Researcher: The target is the small subunit of acetolactate synthase from Candidatus Saccharibacteria bacterium.

Target sequence: MKREGDHTYTLTLHVWNRPGVLVRCAQVFNRRSHNIESLHVTASGDEDISIMTITAFGKPAKMHQIVMQLQKIIDVKSVAEHQEA

Starting nanobody, numbered sequentially along the chain: QVQLVESGGGSVQAGGSLRLSCAASGQTSRLAVMGWFRQAPGKEREGVAALLVGDGSTYYADSVKGRFTVSLDNAKNTVYLQMNSLKPEDTALYYCAAARVFRSPGLTVEYYDYWGQGTQVTVSA

In silico complex, binder last:
């Protein structure tokens, strides 16, 4: 549920396509009791790399903490954080 | 650890063109964004252009849109800034920068982790 002062964030992760990467990414949100509004994974054209797109509502500082934790996951290649509105 | 080495700076007359290069070496596989910043004398460092390594999306400062183009050669880990229709106000020290996380709109100095030494661009009237 979007709260007053929240922004909509879209996070685009490029991940190595290996078992457990999805659950480890979701746990970053779960440990903070932060709802995922949507999650989608698609092929990247590289069989070893998938693109994971996560949307969530939140405040800038908390979202940045989530992003910093996501980029530390060994199978997460990169994270792009977009604040939509 | 990532090292960024810039080249291609110099002097040109207004209306001219220059192409800056920035070669990245070290642990480059986890870079999310590479970009260009500039600092003119007496001014704060400002974002010029940025490129997302993952999908090639680009971001430009309003003052350079349509004149500057950022591009990436993944095979060489080298980002370029093609600067066309140069104006005297483009005179500045140009820095290459990179980060492990992209944060939109991508032109904020504080969001970048690695920096080059800078290369001077001088545009005479």

Modeller: Every structure and outcome here is a computed prediction, with no experimental check.

Researcher: What happens with the nanobody's serine 29 to alanine and leucine 31 to tryptophan in CDR1, plus leucine 52 to arginine in CDR2?

Modeller: The variant underperforms badly in silico and cannot be placed reliably. Ser29 hydrogen-bonds to target Lys77 through backbone, while the leucines only graze the target. Their larger replacements may crowd the interface, but the cause is unresolved.

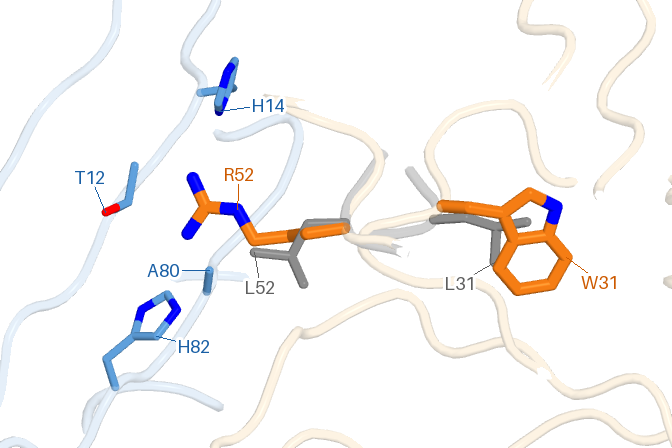
Leucine 52 to arginine and leucine 31 to tryptophan, overlaid on the earlier pose near target His14, Ala80 and His82, with old side chains gray, new ones orange and target residues blue. Here and below, any dashes link polar atoms that lie close in one sampled model; some don't hold up in repeat predictions, and the text doesn't count them.

Researcher: From the starting design again, what about leucine 52 to glutamate and, in CDR3, arginine 103 to phenylalanine?

Modeller: This pair is favored by the calculation and becomes the current lead. Glu52 gains a hydrogen bond to target His82. Phe103 gives up arginine's hydrogen bond to target His64 and salt bridge to Glu81, but still packs against both and reaches Val67 and Met68. Covering that hydrophobic helix patch may outweigh those losses and some hydrogen bonds lost elsewhere, though Glu52 could also contribute.

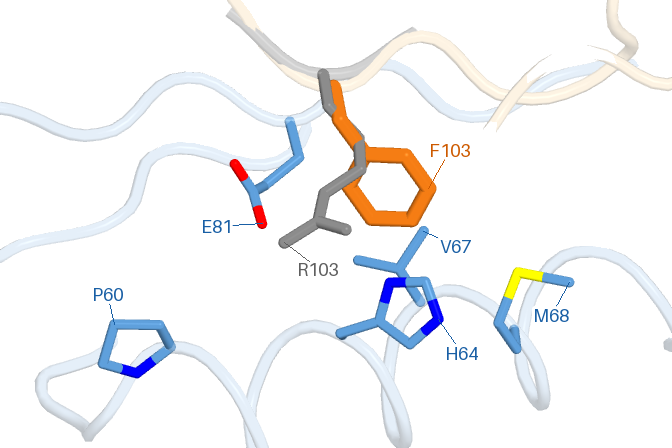
Arginine 103 to phenylalanine, with target His64, Val67, Met68 and Glu81.

Researcher: And serine 29 to tyrosine with glycine 54 to tyrosine, in CDR2?

Modeller: The variant outperforms the current lead in silico and replaces it. Tyr29 keeps the backbone hydrogen bond to target Lys77 and adds packing there. Tyr54 rests against target His14, where glycine had no consistent contact. Both rings plausibly help by burying more surface.

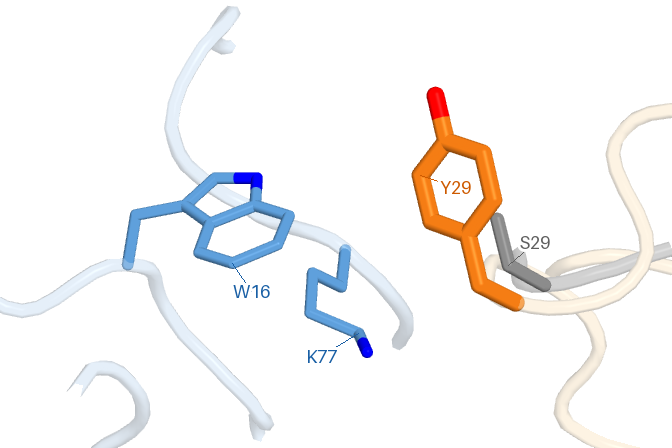
Serine 29 to tyrosine, with target Trp16 and Lys77.

Researcher: Within CDR3, how do phenylalanine 103 to lysine and tyrosine 111 to arginine fare?

Modeller: They are predicted to be very damaging. Lys103 forms a salt bridge with target Glu81 but abandons His64, Val67 and Met68. Arg111 swaps packing on target His64 for a hydrogen bond. Polar contacts seem a poor substitute for covering the helix.

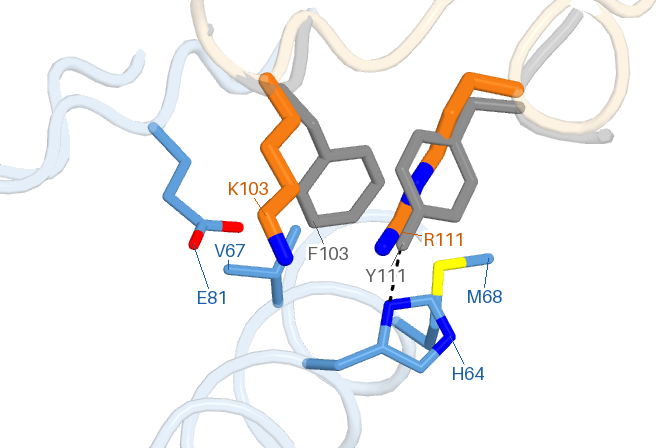
Phenylalanine 103 to lysine and tyrosine 111 to arginine, with target His64, Val67, Met68 and Glu81.

Researcher: What about alanine 32 to isoleucine in CDR1, tyrosine 54 to arginine and phenylalanine 103 to serine?

Modeller: The calculation strongly disfavors them. Ile32 gains packing on target Ser78 and Ala80, but Arg54 only brushes Thr12 and His14, and Ser103 hydrogen-bonds to Glu81 without reaching the helix. Losing both rings probably outweighs the gains, including new hydrogen bonds from the binder's Arg100.

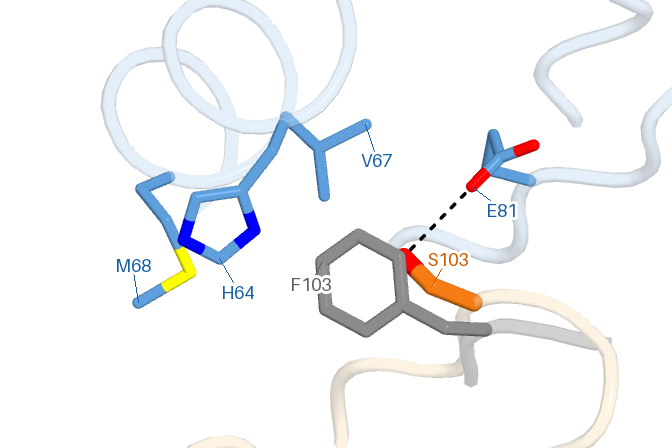
Phenylalanine 103 to serine, with target His64, Val67, Met68 and Glu81.

Researcher: Suppose we combine tyrosine 54 to glutamine with valine 101 to glutamate in CDR3?

Modeller: That falls far short of the current lead in silico, with no dependable docking. Tyr54's ring leaves target His14, and a charge replaces Val101, which nestles against target Val67 and Gln71. Burying a carboxylate there could be costly.

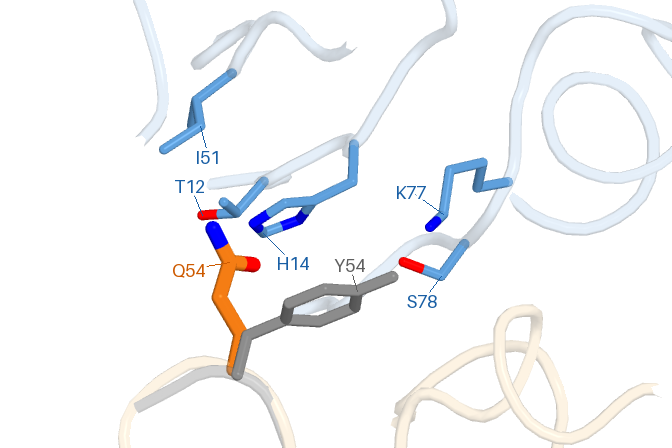
Tyrosine 54 to glutamine, overlaid on the earlier pose near target Thr12, His14 and Ser78.

Researcher: How about aspartate 55 to asparagine in CDR2, with arginine 100 to tyrosine and proline 105 to glycine in CDR3?

Modeller: The set is predicted to be advantageous and becomes the current lead. Tyr100 keeps the main-chain hydrogen bond with target Val79 but loses arginine's bond to the Gln71 backbone. Asn55 just grazes target His82, and position 105 still has no lasting contact. Binder Ser104, however, gains hydrogen bonds to target Glu81 and Gln83. Glycine's flexibility may let its neighbor settle, though no mutation is isolated.

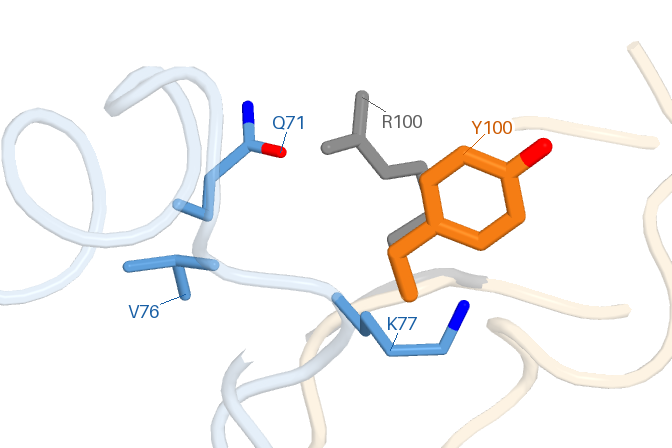
Arginine 100 to tyrosine, with target Gln71, Val76 and Lys77.

Researcher: What comes of tyrosine 29 to arginine with phenylalanine 102 to histidine in CDR3?

Modeller: The variant is heavily disfavored by the calculation, and its placement is uncertain. Phe102 pairs its backbone with target Val79 and Glu81 while packing on Ala80 and His82. Histidine may be too polar there, and Arg29 could repel target Lys77, where tyrosine packed.

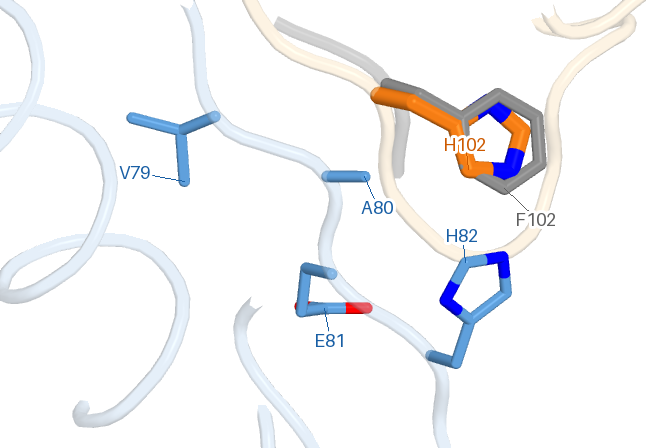
Phenylalanine 102 to histidine, overlaid on the earlier pose by target Val79, Ala80, Glu81 and His82.

Researcher: And phenylalanine 103 to leucine with its neighbor, serine 104 to glycine?

Modeller: Severe damage is predicted, and no convincing complex emerges. Leucine stays hydrophobic but may cover the target helix less fully than the ring. Glycine removes the hydroxyl from Ser104, which hydrogen-bonds to target Glu81 and Gln83, and may loosen the loop beside Gly105.

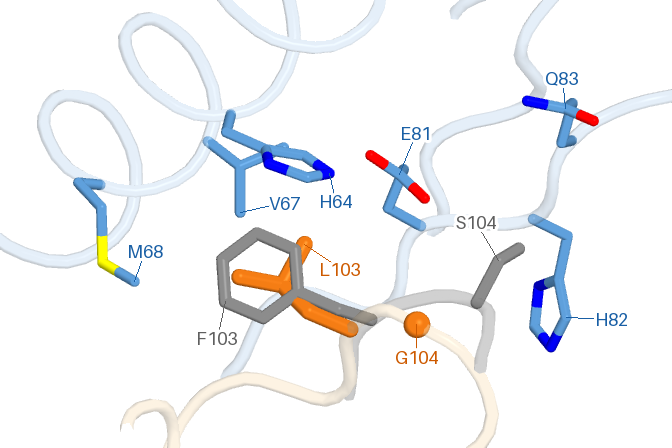
Phenylalanine 103 to leucine and serine 104 to glycine, with target His64, Val67, Met68, Glu81 and Gln83.

Researcher: What about tyrosine 100 to histidine and serine 104 to leucine?

Modeller: They underperform in silico by a wide margin. His100 preserves the main-chain bond with target Val79. Leu104 still leans on target Gln83 but loses all of serine's hydrogen bonds, making it the likelier cause.

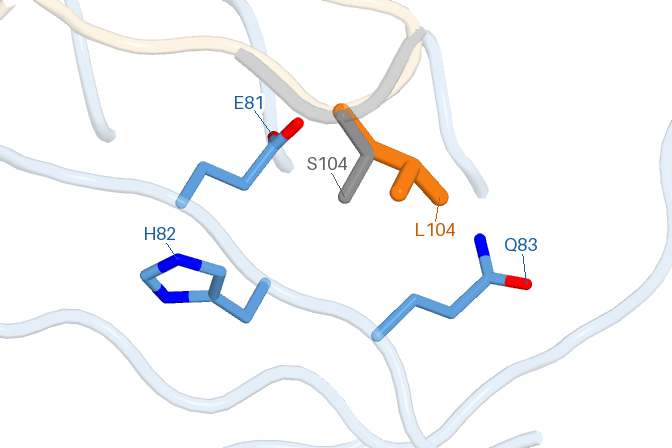
Serine 104 to leucine, with target Glu81, His82 and Gln83.

Researcher: Take arginine 30 to tyrosine in CDR1, tyrosine 100 to serine and phenylalanine 102 to tyrosine. How do they do?

Modeller: The calculation strongly disfavors the trio and leaves its position unresolved. Arg30 hydrogen-bonds to the backbone of target Val76 and Lys77, which tyrosine may not reproduce. The other mutations alter residues that pair with the target strand, so the blame cannot be divided.

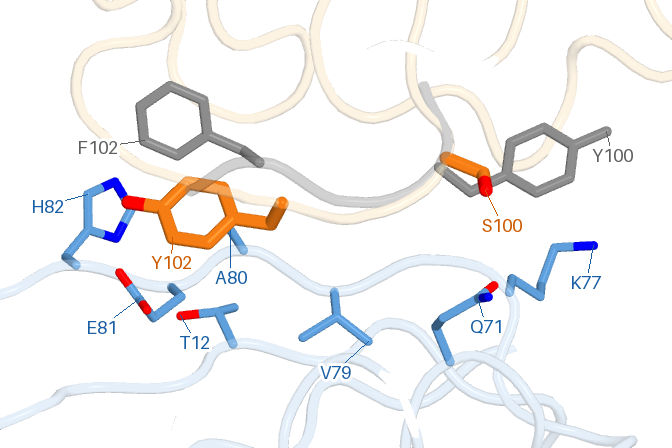
Phenylalanine 102 to tyrosine and tyrosine 100 to serine, overlaid on the earlier pose near target Gln71, Val79, Ala80 and His82.

Researcher: And arginine 30 to tyrosine with phenylalanine 103 to lysine and serine 104 to asparagine?

Modeller: This combination is predicted to be highly damaging. Tyr30 trades hydrogen bonds for packing on target Ile49 and Lys77. Lys103 touches target Glu81 but misses the helix, and Asn104 holds Gln83 while losing the bonds to Glu81. Several anchors seem to weaken together.

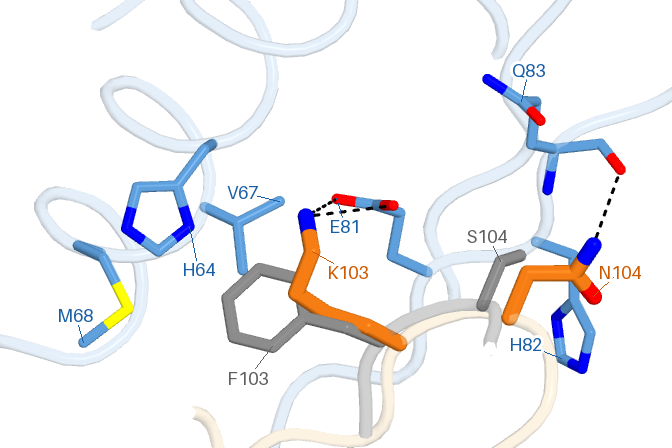
Serine 104 to asparagine and phenylalanine 103 to lysine, with target His64, Val67, Met68, Glu81 and Gln83.

Researcher: What if we pair arginine 30 to glutamine with phenylalanine 102 to glutamine?

Modeller: In silico the pair underperforms sharply, giving no trustworthy arrangement. Gln30 may be too short to reach the target backbone as arginine does, and Gln102 lacks the flat hydrophobic face that covers target Ala80 and His82.

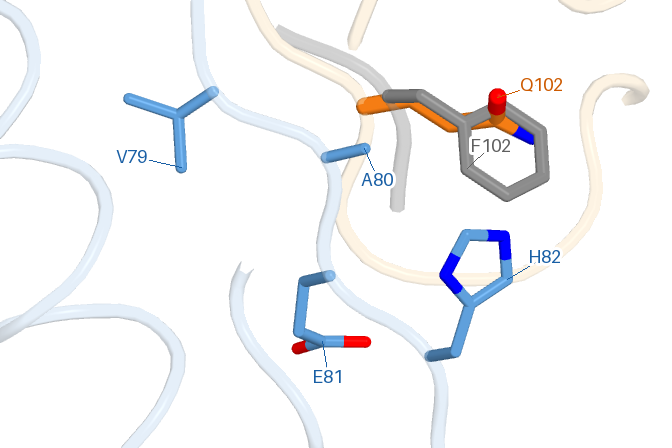
Phenylalanine 102 to glutamine, overlaid on the earlier pose by target Val79, Ala80, Glu81 and His82.

Researcher: How about tyrosine 59 to phenylalanine in CDR2, with phenylalanine 102 to tyrosine?

Modeller: Both together are strongly disfavored by the calculation. Yet Tyr102 keeps the same backbone pairing and packing, and position 59 loses only a faint touch on target His82. The contacts do not explain so large a drop.

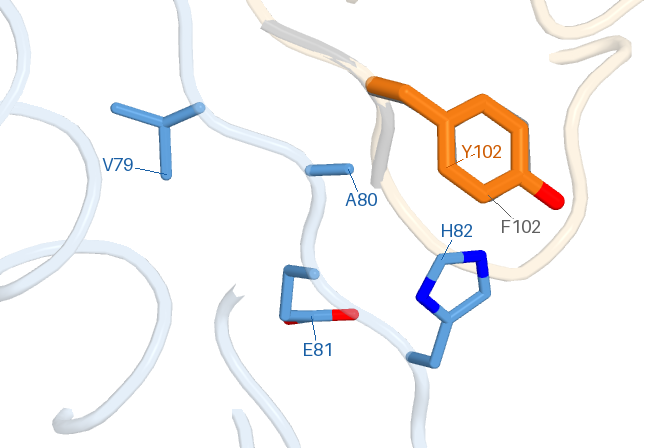
Phenylalanine 102 to tyrosine, with target Val79, Ala80, Glu81 and His82.

Researcher: And tyrosine 54 to proline with phenylalanine 102 to isoleucine?

Modeller: The predicted damage is large, with no clear binding mode. The rings against target His14 and His82 both disappear. Proline may also distort CDR2, and branched isoleucine may fit poorly over target Ala80.

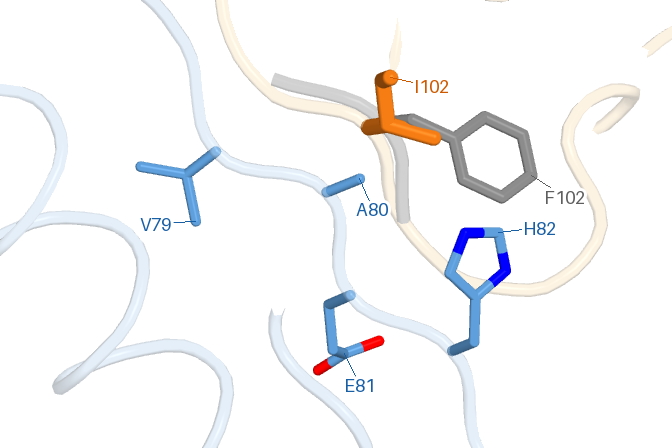
Phenylalanine 102 to isoleucine, overlaid on the earlier pose by target Val79, Ala80, Glu81 and His82.

Researcher: What do tyrosine 29 to threonine and tyrosine 54 to threonine give?

Modeller: A variant that underperforms greatly in silico and cannot be positioned with confidence. Threonine is probably too short to replace the packing on target Lys77 and His14. With CDR3 untouched, this suggests that at least one of these tyrosines matters.

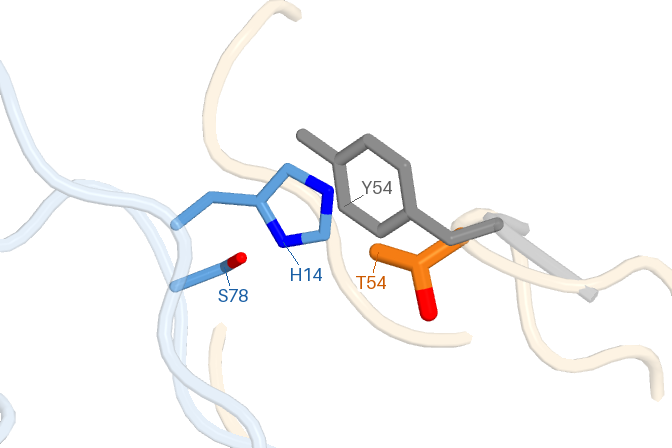
Tyrosine 54 to threonine, with target His14 and Ser78.

Researcher: What about tyrosine 54 to phenylalanine, phenylalanine 103 to isoleucine and serine 104 to isoleucine?

Modeller: The calculation disfavors them heavily, and the docking is unreliable. Phe54 retains a ring that could meet target His14. The isoleucines are likelier causes, removing the ring on the target helix and the small polar side chain beside target Glu81.

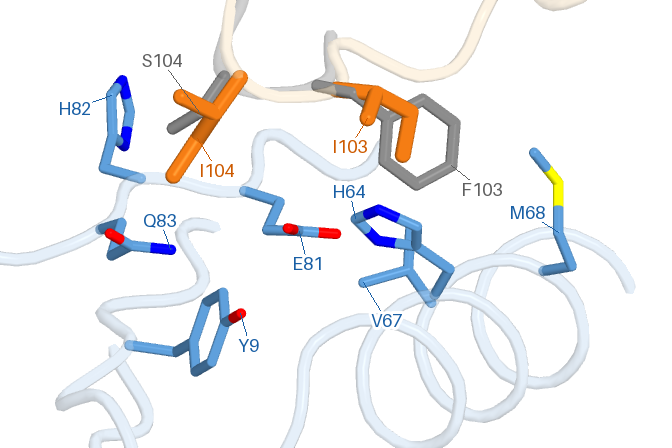
Serine 104 to isoleucine and phenylalanine 103 to isoleucine, with target His64, Val67, Met68, Glu81 and Gln83.

Researcher: And alanine 32 to leucine with phenylalanine 102 to tyrosine?

Modeller: They are predicted to be very damaging, with no well-defined complex. Ala32 lies just beside target Ser78 and Val79, where leucine may fit awkwardly. Tyr102 has appeared only in poorly performing variants, but never alone, so its hydroxyl remains just a suspect.

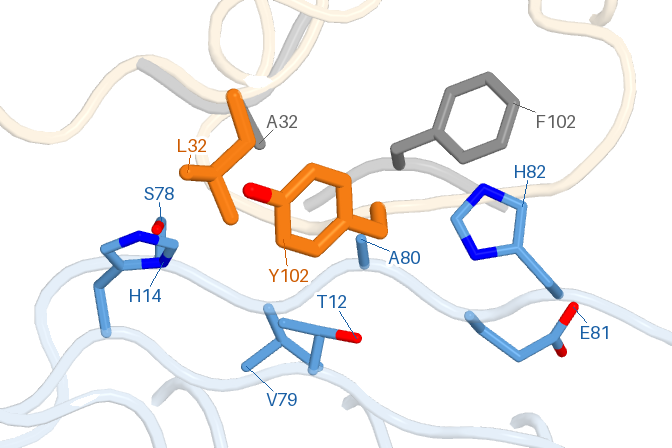
Phenylalanine 102 to tyrosine and alanine 32 to leucine, overlaid on the earlier pose near target Ser78, Val79, Ala80 and His82.

Researcher: How do glutamate 52 to arginine and tyrosine 100 to phenylalanine fare?

Modeller: They underperform severely in silico, leaving the binder's placement in doubt. Phe100 should still allow the main-chain bond with target Val79. Suspicion falls more on Arg52, which puts a longer, oppositely charged side chain where glutamate hydrogen-bonds to and packs against target His82.

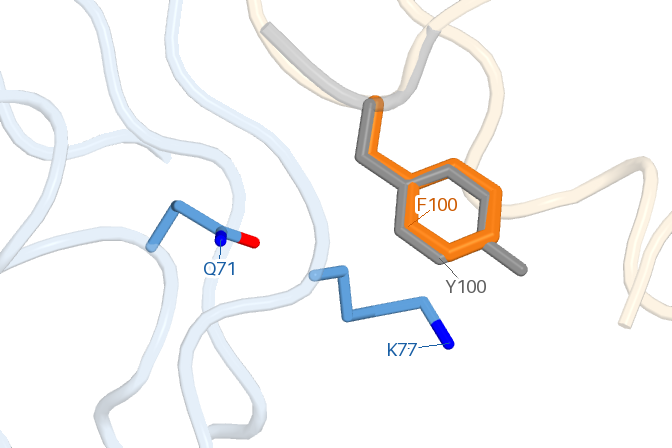
Tyrosine 100 to phenylalanine, overlaid on the earlier pose near target Gln71 and Lys77.

Researcher: Which design is best overall?

Modeller: The current lead, which far outperforms the starting nanobody in silico and has a confidently predicted interface. It carries Tyr29, Glu52, Tyr54, Asn55, Tyr100, Phe103 and Gly105.

Final sequence: QVQLVESGGGSVQAGGSLRLSCAASGQTYRLAVMGWFRQAPGKEREGVAALEVYNGSTYYADSVKGRFTVSLDNAKNTVYLQMNSLKPEDTALYYCAAAYVFFSGGLTVEYYDYWGQGTQVTVSA

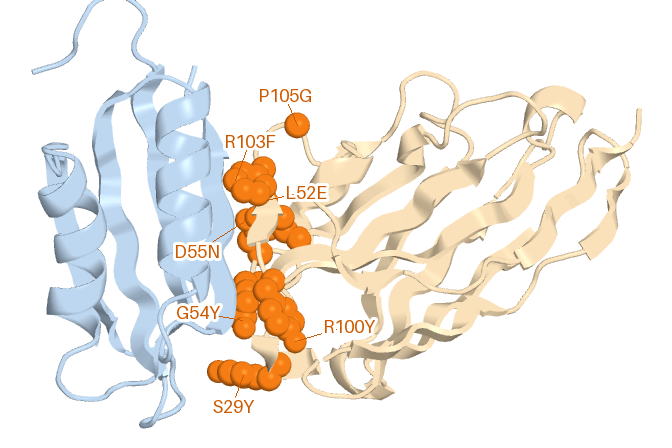
The final complex, with the target pale blue, the binder pale orange and side chains that differ from the start as orange spheres.

Researcher: What does this target want from a binder?

Modeller: The predictions favor a CDR3 that pairs with the target's strand, using the backbone of binder residues 100, 102 and 104 to meet target Val79 and Glu81. Around that pairing, they favor a small hydrophobic Val101 against target Gln71 and Val79, Phe102 over Ala80 and His82, and Phe103 across the helix at His64, Val67 and Met68. Position 104 suits a small polar serine that bonds with target Glu81 and Gln83, perhaps helped by Gly105.

In the other loops, the calculation favors tyrosines at 29 and 54 against target Lys77 and His14, Arg30 reaching the target backbone at Val76 and Lys77, and Glu52 bonding to target His82.

It argues against replacing Phe102, trading Phe103 for polar or aliphatic residues, enlarging Ser104, or putting arginine at 52. Because every variant combines mutations, these single-position preferences remain inferences.